Researcher: The target is a Chloroflexota protein containing a phospholipid/glycerol acyltransferase domain. Its site is a largely hydrophobic surface of helices and loops beside a strand edge. We start from a 63-residue minibinder.

Target sequence: MRPEDKENLALLRDHLRRHSAVVYFNHLFLGDGPLVITLLLDILGDSIRAISAVESRKHYDFSRDPVNASILRLAHPLGIRLFPVVQHYDRDAYSYAERMRGLRNLVKGAREILGQPGGIVVIAPEGTRSPDGALQKAQSGIAHLDRYGNSVCFFPVALIPKDNFKRGVSFGSIFELKTGRPFLAREILPEIPEGLSLADGMMLRLARLLPEGMRGFYAPYLNDR

Starting binder: MNMKLSGKEALKVMRRLVKEENKEAADAFANTLENLAIAERLGSKKAKRKALRIALKYREKYR

A model of the two together, with the target as the first chain:
């Protein structure tokens, strides 16, 4: 564990004593959410009151993804609350009423989770797994979570495969995890380049943890100049 | 805690952390994910079918 990770995790632990957090990561494979959640529970377990994850709605429907729909239902006995949401690219597969119900359930649930000390919402802001291991542009949803708790902090976790990503990654693949410093959304507002959103600003903090070849969409904004 | 690990190692940790009454569900979760990951990596229809069988068996139990 890097000295920086020890400090960052200690700051997050201290923050969770009175406040809540959104933990976000780059999306590489089916198991990265479970990997991040398990690590959080193991390291911060006594500081976590409630933990949840945002998931794409299509993976919750048996007609569309019977294997993942079955897997995600096992999260409940593990104590992980899921928020299935319809992604923008998938909006035509669901009625307006279905899309709005998912959003209302997310808002209600996020307020319950983030409204308490030790509440954590976990999200992959890209919304889809990266095909080449490089960061894609973030969806805006992560930024909206800020308003559902008092002093919600944002905590980036970089997933870095030890082996060459070109062969793909699996549950047997070794990842190095790197953490960034917990931050409040307002603290990064002055640093956001023109033309980028708050969600993009959060992703820039994640991209700094990644090797240059994994920075993808965000690489042009992260020069050492 | 180790910041270099695999999904397999993470699932072992998760099994240790869950209550005894939930260990069967944790095993089903881990076995399903492992077989699905094998299926995706190697294009294995056999591993995909095994993952589905495990998941369906426990879906009826846990809804």
């Amino acid at each position: 564990m890097r000295p920086e990770d020890k400090e960052n995790l200690a700051l997050l632990r201290d923050h969770l004593r009175r406040h809540s957090a959104v933990v976000y990561f780059n999306h590489l494979f089916l198991g990265d959410g479970p990997l991040v959640i398990t690590l959080l529970l193991d390291i911060l377990g006594d500081s976590i009151r409630a933990i949840s994850a945002v998931e794409s709605r299509k993976h919750y429907d048996f007609s569309r993804d019977p294997v993942n729909a079955s897997i995600l239902r096992l999260a409940h006995p593990l104590g992980i609350r899921l928020f299935p949401v319809v992604q923008h690219y998938d909006r035509d597969a669901y009625s307006y009423a279905e899309r709005m119900r998912g959003l209302r359930n997310l808002v209600k649930g996020a307020r319950e989770i983030l409204g308490q000390p030790g509440g954590i919402v976990v999200i992959a802001p890209e919304g889809t797994r990266s095909p080449d291991g490089a960061l894609q542009k973030a969806q805006s949803g992560i930024a909206h979570l800020d308003r559902y708790g008092n002093s919600v902090c944002f905590f980036p976790v970089a997933l870095i495969p030890k082996d060459n990503f070109k062969r793909g990654v699996s549950f047997g693949s070794i990842f190095e995890l790197k953490t960034g410093r917990p931050f409040l959304a307002r603290e990064i507002l002055p640093e956001i380049p023109e033309g980028l959103s708050l969600a993009d600003g959060m992703m820039l903090r994640l991209a700094r943890l990644l090797p240059e070849g994994m920075r993808g969409f965000y690489a042009p904004y992260l020069n050492d100049r | 805690m180790n910041m270099k690990l695999s999904g397999k190692e993470a699932l072992k940790v998760m099994r240790r952390l869950v209550k005894e009454e939930n260990k069967e569900a944790a095993d089903a979760f881990a076995n399903t994910l492992e077989n699905l990951a094998i299926a995706e990596r190697l294009g294995s229809k056999k591993a995909k079918r095994k993952a589905l069988r495990i998941a369906l068996k426990y879906r009826e139990k846990y809804r």

Modeller: Every structure and outcome here is a computed prediction, with no laboratory measurement behind it.

Researcher: The first trial edits the binder with A10T, L17Y and A55H. Is this a weaker or stronger partner?

Modeller: Weaker, the prediction suggests. Originally, binder A10 rests against target L35 and T38, binder L17 against target L41 and D42, and binder A55 against target S70. All three grow, so crowding is plausible, but the variant cannot be placed reliably and no single edit can be blamed.

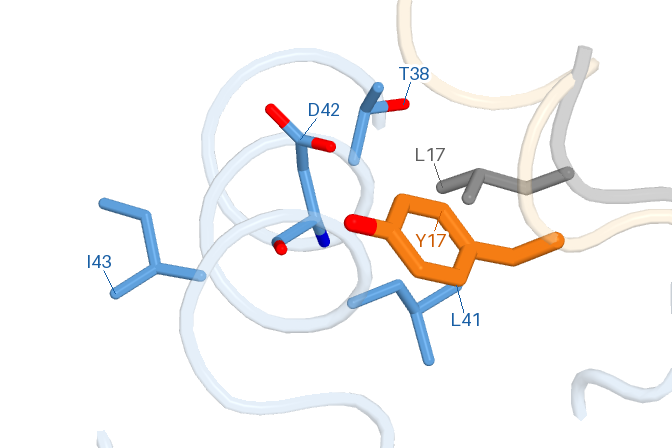
L17Y overlaid on the earlier pose near target T38, L41 and D42, with the old side chain gray, the new one orange and target residues blue. Here and below, any dashes link polar atoms that lie close in one sampled model; the text goes by what most predictions agree on, which may be fewer bonds.

Researcher: Does L5E disrupt association?

Modeller: Yes, predicted association is disrupted. Binder L5, in the opening loop, makes a backbone hydrogen bond with target strand residue F175. The variant has no dependable pose, but a charge probably suits these hydrophobic surroundings poorly.

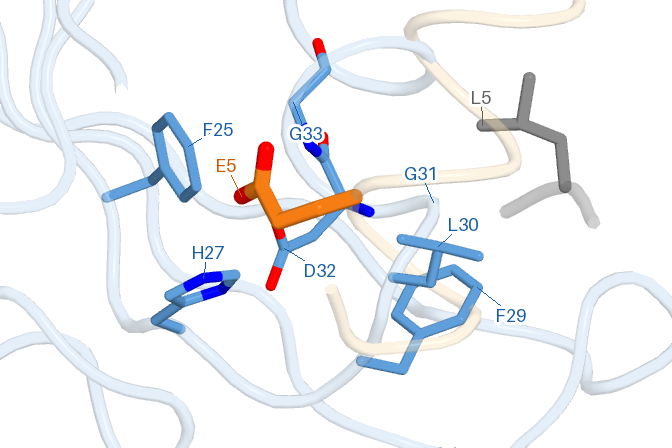
L5E overlaid on the earlier pose, with target F29, L30, G31 and D32.

Researcher: How would you characterise A10I?

Modeller: Unfavourable: modelled binding suffers, and the binder's placement becomes uncertain. This first-helix alanine fits against target L35 and T38, where there may be too little room for a branched side chain.

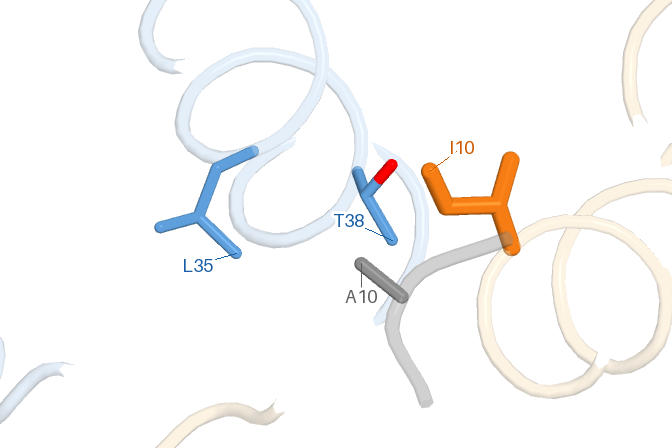
A10I with target L35 and T38.

Researcher: Is the L5I variant a weaker or stronger partner?

Modeller: Stronger, by prediction, so it replaces the starting design as the current lead. The backbone bond to target F175 persists. Elsewhere, binder M1 gains contact with target T38 and a hydrogen bond to target D42, while binder R41 bonds to target S170. Isoleucine stays hydrophobic and favours extended backbones, so it may steady the strand pairing.

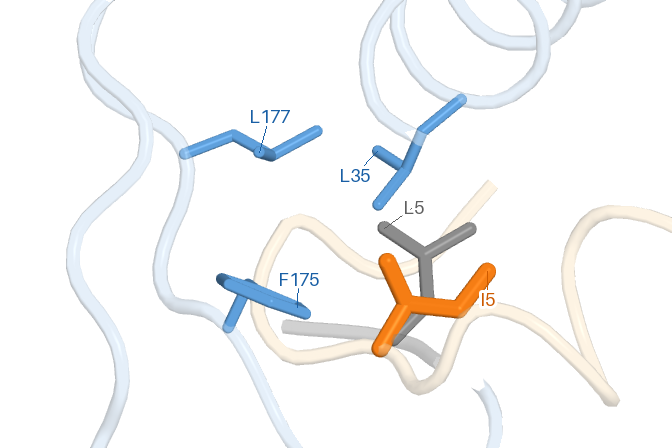
L5I with target L35, F175 and L177.

Researcher: Does E40F disrupt association?

Modeller: Yes, computed association weakens. Binder E40, in the second helix, forms a salt bridge with target R129. Phenylalanine trades that for contact with target L30. Binder M14 and Y58 also pick up packing, but apparently too little to repay the lost charge pair.

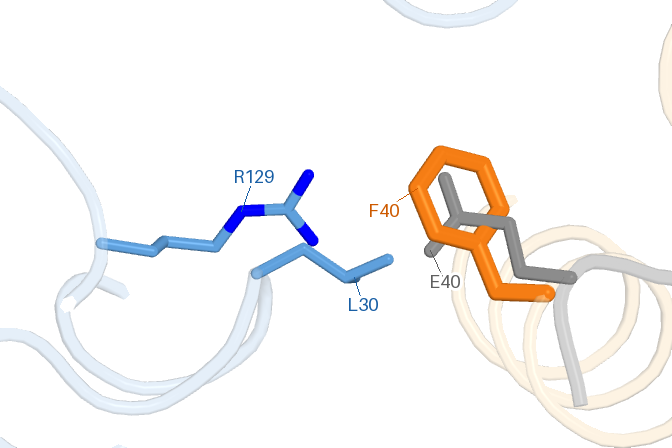
E40F with target L30 and R129.

Researcher: Characterise L33F, L36A and R59M together.

Modeller: Unfavourable: predicted binding suffers. In the current lead, binder L33 touches target L30, P34, I71 and F171, binder L36 touches target L30 and V67, and binder R59 touches target F62. The variant sits differently, with none of the new residues holding a stable contact. Reshaping the second helix's hydrophobic face may spoil the fit, though the effects cannot be separated.

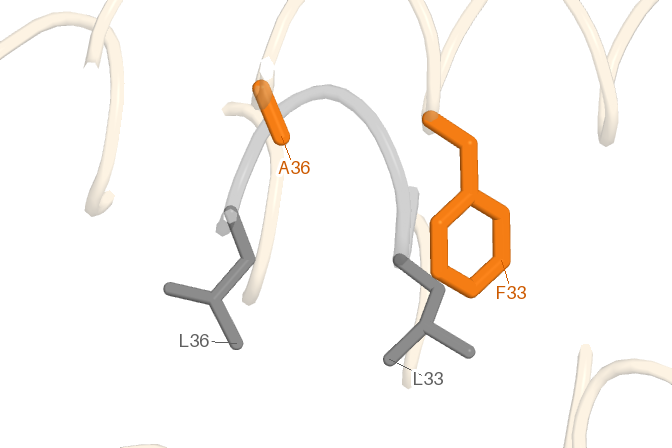
L33F and L36A, with the old binder overlaid on the new pose.

Researcher: Does M14H make a weaker or stronger partner?

Modeller: Far weaker, the prediction suggests, with no trustworthy pose. Binder M14, in the first helix, only grazes target T38, so its contacts do not explain so large a loss. A rigid, polar ring might disturb the binder's own packing.

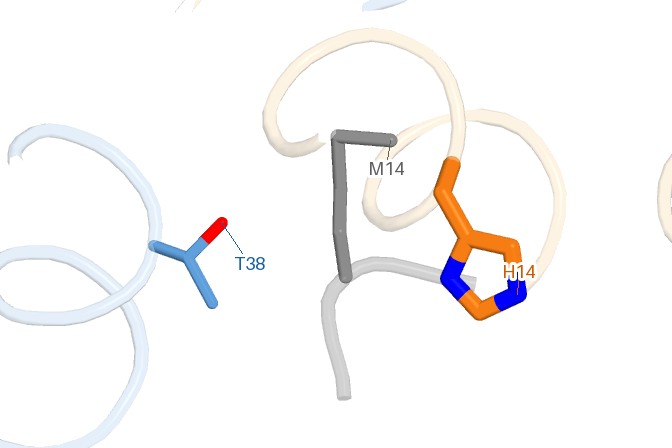
M14H overlaid on the earlier pose, with target T38.

Researcher: Does V13A disrupt association?

Modeller: Yes, modelled association is disrupted. Binder V13, also in the first helix, lies against target T38 and D42. Alanine only brushes the threonine and seems too short to fill this space.

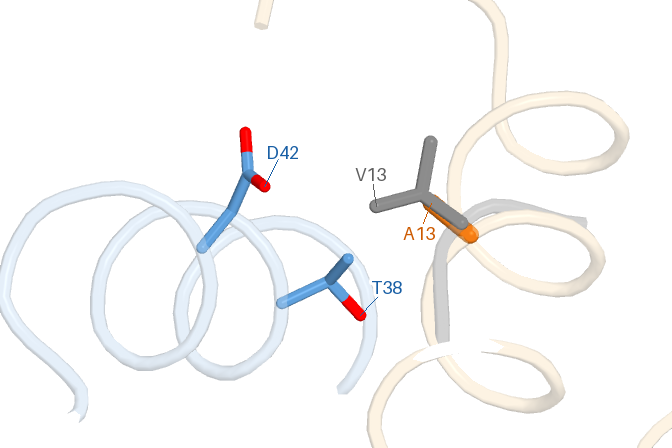
V13A with target T38 and D42.

Researcher: What is the effect of combining I5A, V13P and L36Y?

Modeller: Very unfavourable: predicted binding falls sharply, leaving no reliable placement. These positions meet the target at F175, at T38 and D42, and at L30 and V67, respectively. Alanine removes hydrophobic bulk, proline can break a helix and tyrosine may crowd its neighbours. Any could contribute.

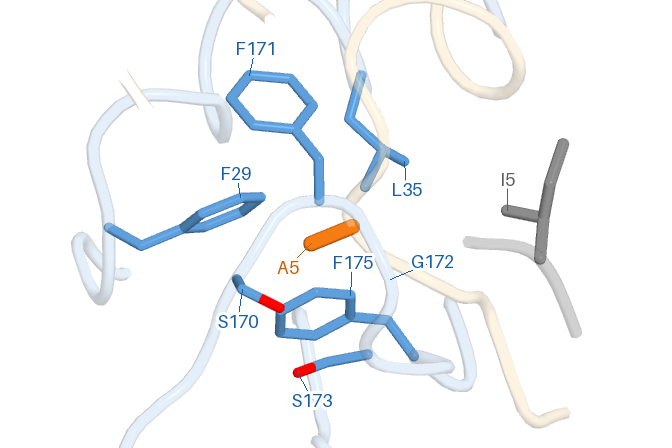
I5A overlaid on the earlier pose, with target L35, F171 and F175.

Researcher: Is the R59F variant weaker or stronger?

Modeller: Weaker, as computed. Binder R59, in the third helix, leans on target F62. Phenylalanine might seem a natural partner for that ring, but it makes no lasting target contact and the binder shifts. The contacts leave the reason unclear.

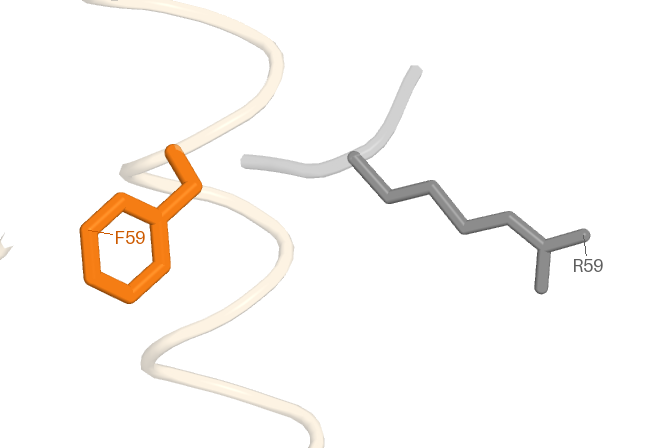
R59F, with the old binder overlaid on the new pose.

Researcher: Does G7L disrupt association?

Modeller: No, predicted association is promoted, and G7L joins L5I in the current lead. Binder G7, at the start of the first helix, offers only a backbone hydrogen bond to target F171. Leucine instead nestles against target F29, G31 and F171. Filling this hydrophobic patch probably outweighs losing that bond and some packing by binder K8, A10 and L33.

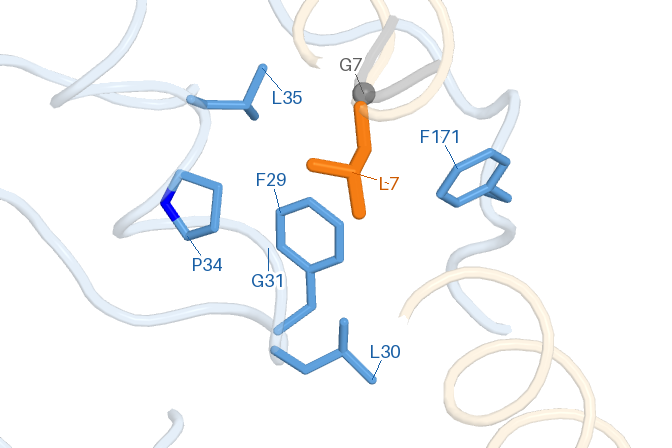
G7L with target F29, G31 and F171.

Researcher: Characterise the effect of V13I.

Modeller: Neutral: modelled binding is about the same, so the current lead keeps valine. Both side chains touch target T38 and D42, and the extra carbon finds no new partner.

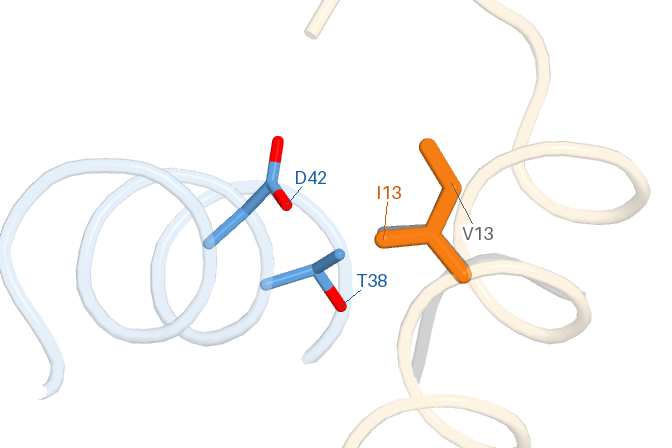
V13I with target T38 and D42.

Researcher: Do L7I, T32Q and R41Q make a weaker or stronger partner?

Modeller: Stronger, by prediction, and all three enter the current lead. Binder I7 keeps leucine's contacts and adds target L35 and F175. In the second helix, binder Q32 retains threonine's contact with target I71, reaches target V67 and hydrogen bonds to target S70. Binder Q41 stays against target S170 but loses arginine's bond to the backbone of target G168. Binder A10, L33 and L36 gain packing too. Fuller hydrophobic contact and glutamine's reach at position 32 may both help, but no edit is tested alone.

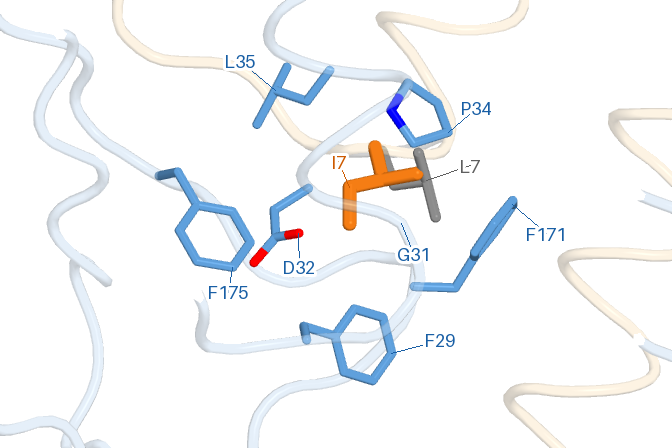
L7I with target F29, G31, L35, F171 and F175.

Researcher: Does R59Y disrupt association?

Modeller: Yes, predicted association is severely disrupted. Arginine rests on target F62, whereas the tyrosine variant has no credible pose. With both aromatic replacements faring badly, arginine's flexibility or charge may matter.

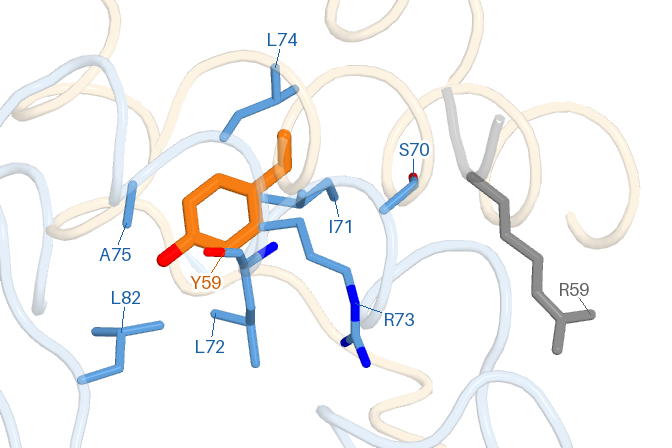
R59Y overlaid on the earlier pose, with target S70, R73 and L74.

Researcher: How would you characterise A26V?

Modeller: Very unfavourable: computed binding suffers greatly. Binder A26, in the second helix, just reaches target L78. Valine presses against it, but binder F29 loses its own contact with that leucine. Binder I7 exchanges target F175 for P34, and binder A10 loses target L35. The added bulk may wedge other contacts apart.

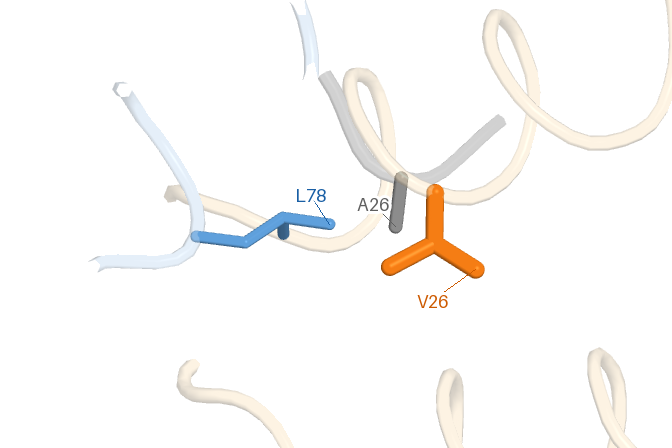
A26V with target L78.

Researcher: Which design comes out best overall?

Modeller: The one carrying L5I, G7I, T32Q and R41Q relative to the start. Its predicted binding is far better, and its interface is modelled with confidence.

Final binder: MNMKISIKEALKVMRRLVKEENKEAADAFANQLENLAIAEQLGSKKAKRKALRIALKYREKYR

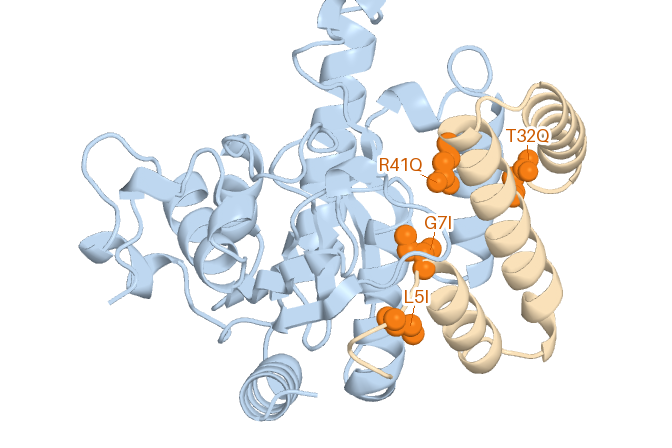
The whole final complex, with the target pale blue, the binder pale orange and side chains that differ from the start as orange spheres.

Researcher: What does this target want from a binder?

Modeller: The predictions favour backbone pairing with the target strand at F175 and L177, with isoleucine at binder position 5. They also favour a branched hydrophobic residue at binder position 7, against target F29 and F171, and valine or isoleucine at position 13, against target T38.

Along the binder's second helix, F29, L33 and L36 cover the hydrophobic surface around target I71. Polar contacts accompany them: binder E40 pairs with target R129, and binder Q32 bonds to target S70, though its separate value is unknown.

The predictions support keeping alanine at binder positions 10 and 26, methionine at 14 and arginine at 59. They argue against negative charge at 5, shrinking 13, and aromatic rings at 40 or 59. Extra hydrophobic bulk appears useful only where there is room for it and no salt bridge is sacrificed.